# Side chains at the interface of a minibinder and a GFA family protein

An arginine marked this site on the target, a GFA family protein from Roseibium. Together with a serine and a tyrosine, it formed a polar niche for an aspartate of the starting design, a 67-residue minibinder.

Target sequence: MSKVMHGRCLCGDIEFQAIVPKKEYYACHCNMCQKWSSGLHFSVIAEELNLRAHENLQTFRSSESAERGFCRRCGSSVLYRNDKSNLLVVNLGLFDQRQDFMIVTELFIDQGLCSLDGGHNRLSEKDMEMRDL

Starting design: GYTISRARGASRRAREEFEETKREVLRLQREKGLSREELEKIYFKKFAEDDPHGVLGLIVMIKEALQ

Predicted complex (target, then binder):
Amino acid sequence: MSKVMHGRCLCGDIEFQAIVPKKEYYACHCNMCQKWSSGLHFSVIAEELNLRAHENLQTFRSSESAERGFCRRCGSSVLYRNDKSNLLVVNLGLFDQRQDFMIVTELFIDQGLCSLDGGHNRLSEKDMEMRDL
Amino acid sequence: GYTISRARGASRRAREEFEETKREVLRLQREKGLSREELEKIYFKKFAEDDPHGVLGLIVMIKEALQ
């Protein structure tokens, strides 16, 4: 059952309500996420993001399929959108109740700078690639 | 306010290709009984080639389709 979760960027200029299917998050260790989020990105899947204050939201098209949104005043990463994969992600750290979320999977751990404790799935690129036939 | 939705920003072609992939996933699961992990491996390269973080969309799509 979907939940309405509230959040804001570091400076408060961006405020939002997100419709999230579950209080879960992923950790992505890929090289792009390392650069964007200081080592990894804690990613919350959102169905919808309702921005009450968004004047300082700026976007950067980081690849052909994807854009990354951030607060131009404080630099907070806010959202990631991938058109090809039908994906909208919000930075876990921006949620007021971020402690209520549970990690479910780490991605690209072979590129990562550290490991997280837990019983969740930990997938390298090799783990996700199709093996030969 | 300003609302962003998961599906709204994509072009018609991108949405159609995504839905076609979802139908293929369901068909392969039904006909060959592939696991979630096996299905993820089949489509990994397609979703990761432009932007690795996009693989999360594949994972989510397969979880939702197989529930």

The binder's first strand paired with a target strand, while its second and third helices and the loop between them covered a neighbouring surface. All structures and binding effects were computed, not measured. Each design was compared with its parent, the best design up to that point.

## R6H and D51I

This pair was expected to hurt binding severely, and no reliable binding mode emerged. In the parent, R6 had formed a salt bridge with the target's E47. D51 had occupied the polar niche, pairing with target R68 and hydrogen bonding to S63 and Y80. Isoleucine can do neither, and histidine is shorter than arginine and mostly uncharged, so either substitution could have contributed.

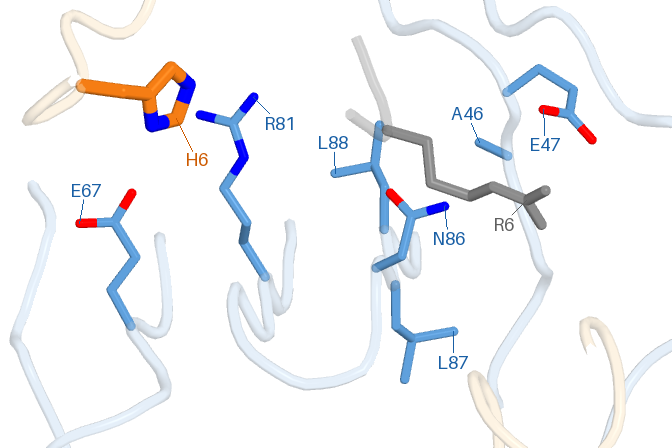
R6H, with the variant laid onto the parent's pose, shows the old side chain in gray, the new in orange and target residues including E47, N86 and L88 in blue. These views use one predicted model apiece and draw its polar contacts as dashes; the text goes by what most predictions agree on, which may be fewer bonds.

## G1S, A14N and F47Y

The design came out ahead in the prediction. Y47 kept phenylalanine's contact with target S85 and also reached K84, while N14 rested against D83 and K84 where alanine had only grazed D83. S1 remained peripheral. Somewhat larger, more polar side chains plausibly suited this polar target loop. All three substitutions were carried forward.

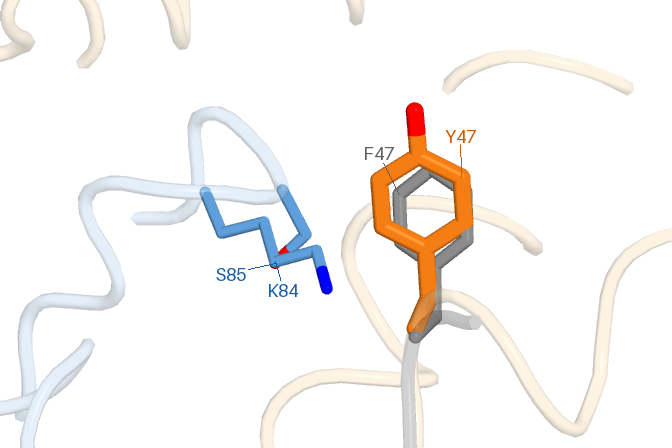
F47Y is shown beside target K84 and S85.

## R8D, D50Y and G57W

Predicted binding fell sharply, and the complex could not be modelled with confidence. R8D removed a positive charge near target R81, in principle a favorable change. However, D50 had hydrogen bonded to the target's S63–S65 loop, and G57 had lain close to S85 and L87. Bulky rings at those positions may not have fitted.

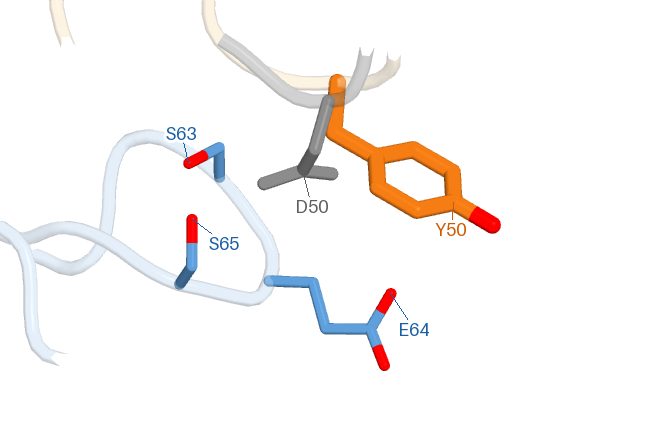
D50Y is shown with target S63, E64 and S65.

## Y2R and D51R

The result was a far poorer predicted binder, with no dependable placement on the target. Y2 had lain against target L51 and H54 at the end of the paired strands. D51R put a positive charge where an acid had met target R68, making it a likely culprit, although it was not tested alone.

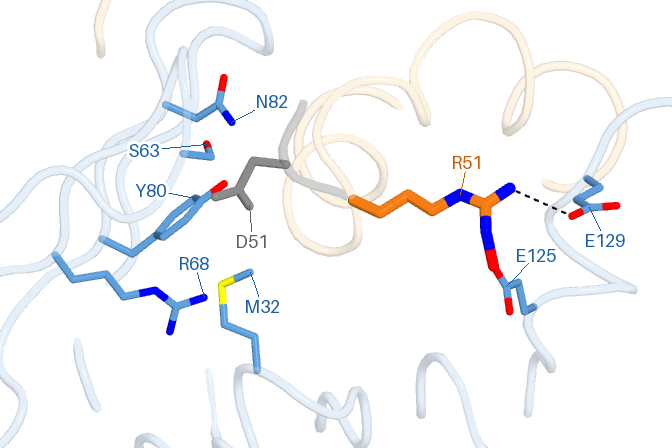
D51R is shown among target residues including S63, R68 and Y80.

## R6Q, F18T and K46S

These substitutions were expected to hurt. Q6 preserved the backbone pairing with target E47 but could not form the salt bridge. The smaller T18 gave up phenylalanine's close contact with target S85 and N86, and position 46 lost its backbone hydrogen bond to K84. The binder's hold on that loop appeared to loosen.

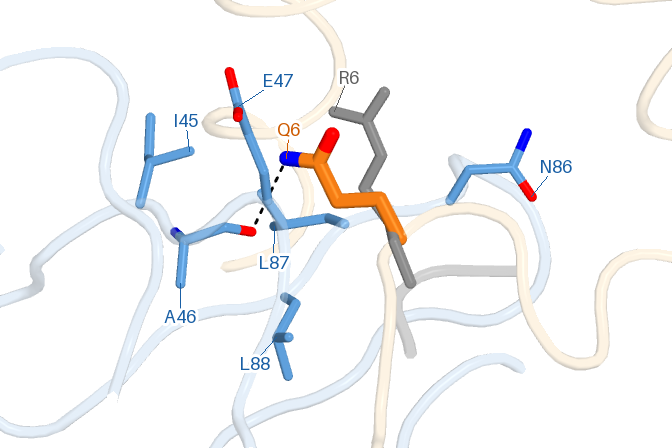
R6Q is shown near target A46, E47 and N86.

## I4L, R8S and E40L

A better predicted binder resulted, and it became the parent. S8 hydrogen bonded to target R81, replacing an encounter between like charges. L40 gained a nonpolar contact with target M128, where glutamate had made no steady contact. L4 behaved much like isoleucine, pairing with target L49 and touching L88, so the other two changes offered the more evident explanations.

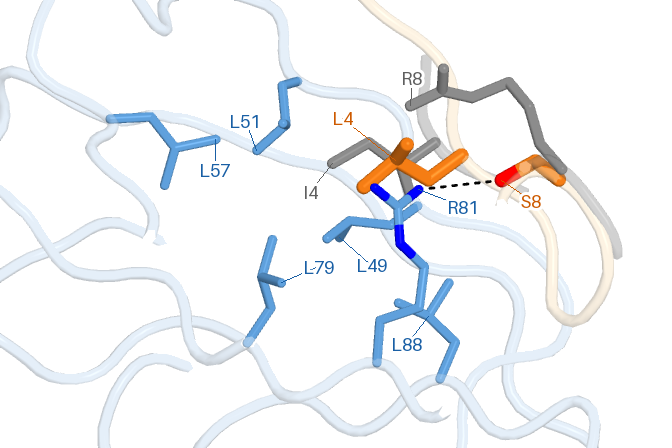
I4L and R8S are shown with target residues including L49, R81 and L88.

## T3A, F44L and L56I

This design came out far behind in the prediction. A3 lost threonine's hydrogen bond to target N50. F44 had spread across target F108, E125, M128 and E129, but leucine held none of them steadily. I56 kept its predecessor's neighbours and added target I45, which pointed suspicion toward positions 3 and 44.

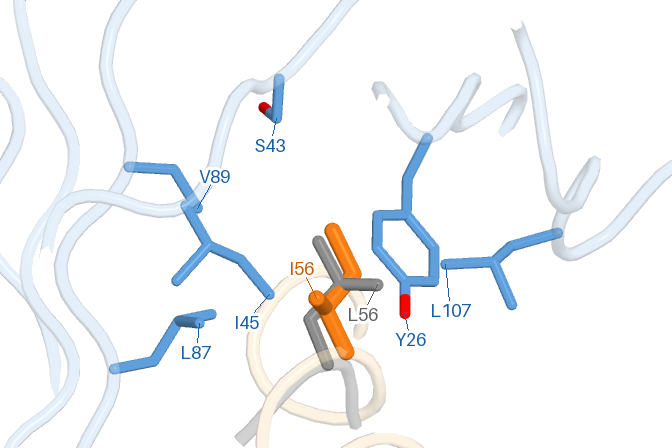
L56I is shown among target Y26, I45, L87 and L107.

## P52V and L56K

A large drop in predicted binding followed. V52 still met target C30 and F108, and K56 still met Y26, L87 and L107. Yet lysine brought a charge into a nonpolar patch, and removing proline may have loosened the start of the third helix. Nearby, binder D51 lost its salt bridge to target R68.

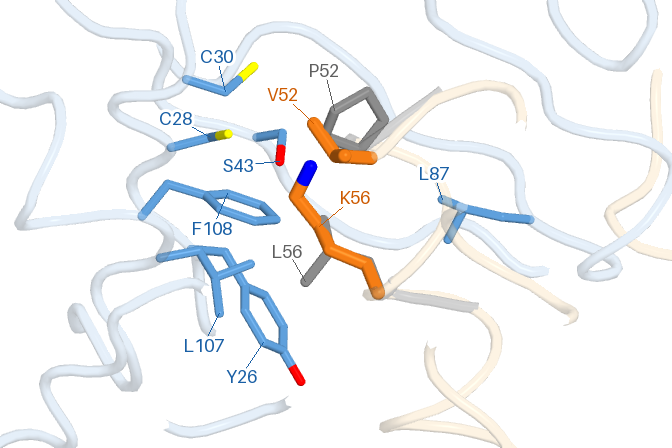
L56K and P52V are shown with target residues including Y26, C30, L107 and F108.

## S1D and D51L

The pair was expected to hurt greatly, leaving no trustworthy model of the complex. S1 had only brushed the target, whereas D51 had engaged target S63, R68 and Y80. Isoleucine, arginine and now leucine at position 51 had each accompanied the same collapse. Despite the companion substitutions, that pattern suggested the niche needed the aspartate's charge and hydrogen bonds.

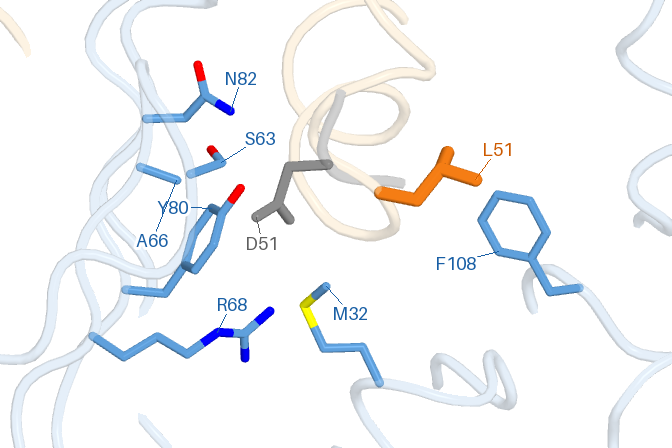
D51L is shown with target residues including S63, R68 and Y80.

## A7G, A10V and H53F

The design came out about level in the prediction, and the parent was retained. F53 lost histidine's hydrogen bond to target S43 but kept C28, C33 and Y80 as neighbours and added V89. G7 made a backbone hydrogen bond to target N86, and V10 leaned against D83. These gains may have been offset by the loss of binder D51's salt bridge.

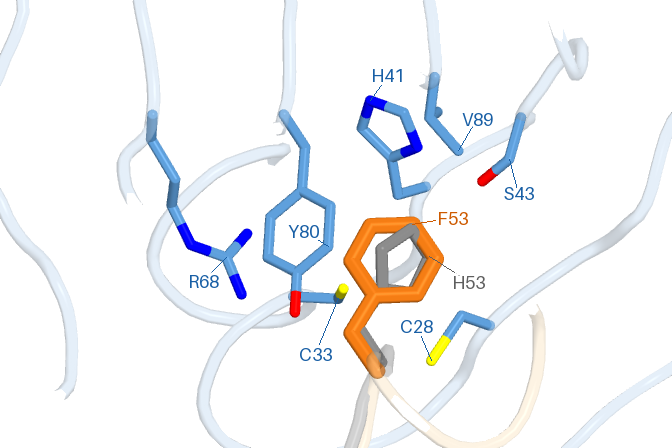
H53F is shown among target C28, C33, S43, Y80 and V89.

## L4I and L56V

Predicted binding was essentially unchanged, so neither substitution was kept. I4 maintained the strand pairing and touched target R81 as well as L88. V56 stayed against target Y26 and L87, exchanging L107 for I45. Both positions seemed to allow some variation among aliphatic side chains.

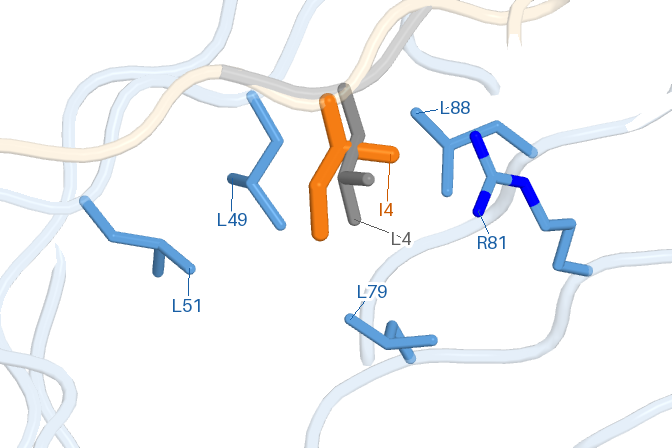
L4I is shown near target L49, R81 and L88.

## Y47R and D50Q

This was a much poorer predicted binder. R47 lost the ring's contact with target K84, another positive residue, and scarcely reached S85. The longer Q50 failed to reproduce aspartate's hydrogen bonds to the target's S63–S65 loop. Binder D51 also lost its salt bridge, suggesting that the disturbance spread.

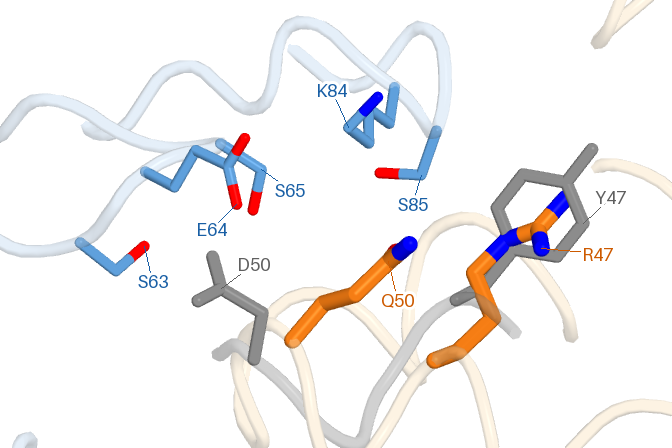
D50Q and Y47R are shown with target S63, E64, S65, K84 and S85.

## F44R, Y47F and G54A

The combination fell behind in the prediction. R44 gained a salt bridge to target E125 but lost F108 and E129, while F47 kept tyrosine's contacts. A54 retained a backbone hydrogen bond to target Y80 but lost the one to S85, perhaps because its methyl group prevented a close approach. The new salt bridge evidently did not make up for the other changes.

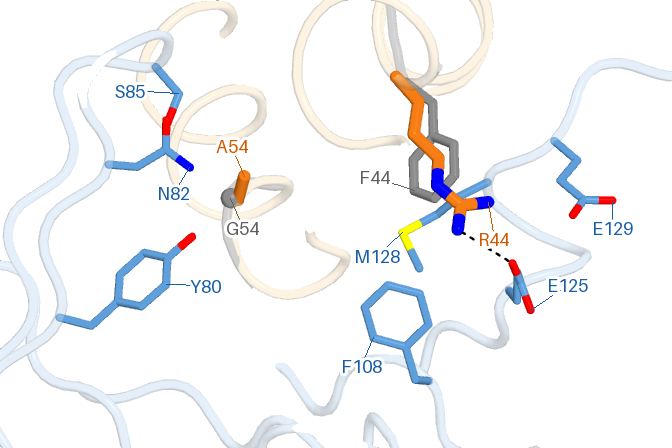
F44R and G54A are shown with target residues including Y80, S85, F108 and E125.

## S5T and H53M

These substitutions were expected to help, and both were carried forward. M53 gave up target C28, C33 and the hydrogen bond to S43, settling against H41, Y80 and V89. A flexible, nonpolar chain may have fitted this pocket better. T5 touched the target as lightly as serine had, but threonine favors strands and may have steadied the pairing.

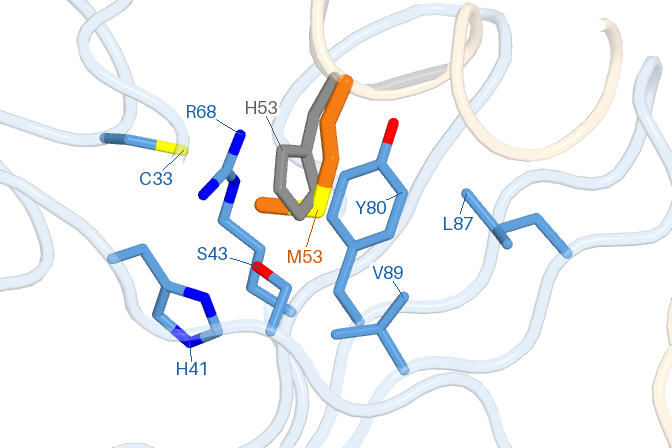
H53M is shown among target residues including H41, S43, Y80 and V89.

## A7L and F44L

The design trailed its parent by a wide margin in the prediction. L7 gained contact with target N86, but binder S8 lost its hydrogen bond to R81. L44 reached target M128 and E129 while missing F108 and E125. Every replacement of F44 had lost F108 and accompanied a setback, suggesting that the aromatic ring mattered.

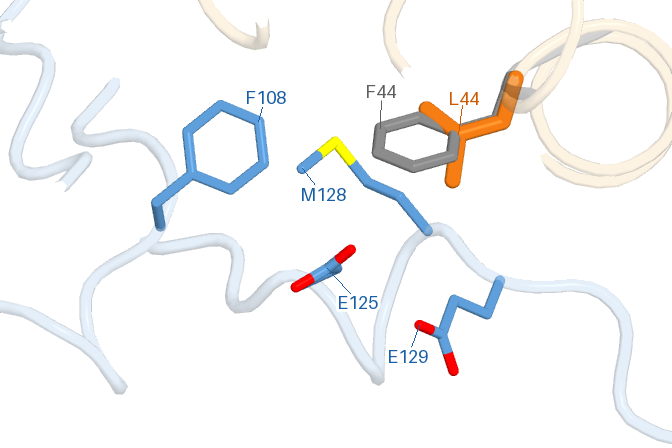
F44L is shown with target F108, E125, M128 and E129.

## A10Y and I59L

The outcome was a poorer predicted binder. Y10 lay along target D83, K84 and N86 and hydrogen bonded to the backbone of that loop, which alanine had hardly reached. L59, like isoleucine, touched the target only lightly. Binder K41 lost contact with target M128, but the contacts did not readily explain the decline.

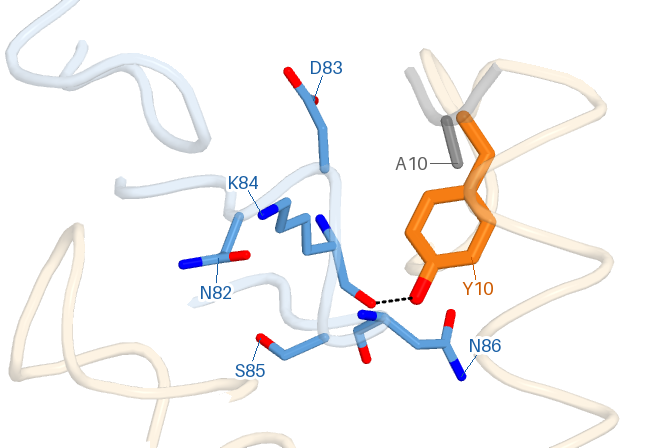
A10Y is shown along the target's N82–N86 segment.

## M53H and E64R

This pair was expected to hurt. H53 recovered target C28, C33 and the hydrogen bond to S43 but lost V89. Binder R64 formed a new salt bridge with target E47, while binder T3 lost its hydrogen bond to N50. The result was consistent with a preference for methionine at position 53, although R64 might also have competed with binder R6 for the same acid.

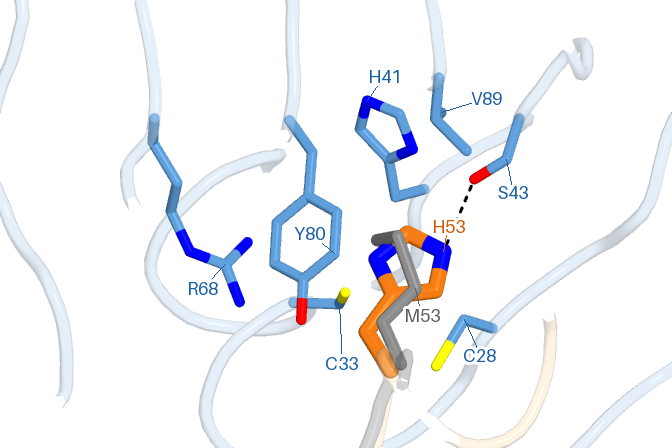
M53H is shown among target residues including C28, C33, S43 and V89.

## What the predictions favored at this site

The best design came from the S5T and H53M step and also carried G1S, I4L, R8S, A14N, E40L and F47Y. It was a far better predicted binder than the starting design, with a confidently modelled interface.

Final design: SYTLTRASGASRRNREEFEETKREVLRLQREKGLSREELLKIYFKKYAEDDPMGVLGLIVMIKEALQ

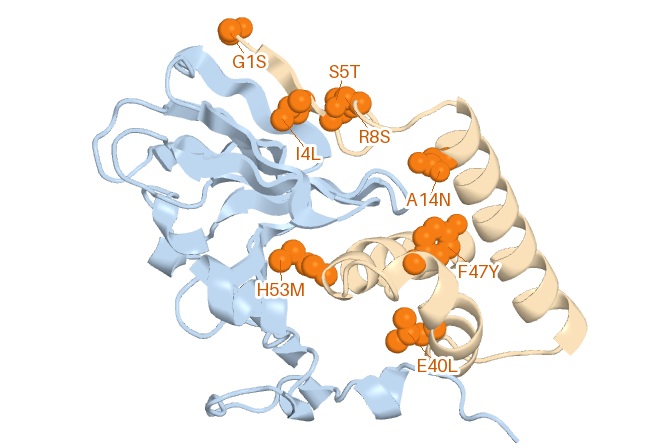
The final complex is shown with the target in pale blue, the binder in pale orange and side chains that differ from the start as orange spheres.

Because substitutions came in groups, the preferences at single positions remained inferences. The predictions most consistently favored aspartate at binder position 51, facing target R68, S63 and Y80, with another aspartate at 50 for the S63–S65 loop. Beside them, they favored proline at 52, methionine at 53 against target H41, Y80 and V89, glycine at 54 and an aliphatic residue at 56.

On the second helix, the preferred designs placed F44 and L40 against the target's F108 and M128 patch, and an aromatic ring at 47 against K84 and S85. Along the paired strand, they kept T3 and an aliphatic residue at 4, followed by R6 for target E47 and a small polar residue at 8 for target R81.

The changes to avoid, according to the predictions, were replacing either aspartate, removing the ring at 44, and putting a charge at 56. Extra hydrogen bonds or salt bridges elsewhere did not by themselves ensure better predicted binding.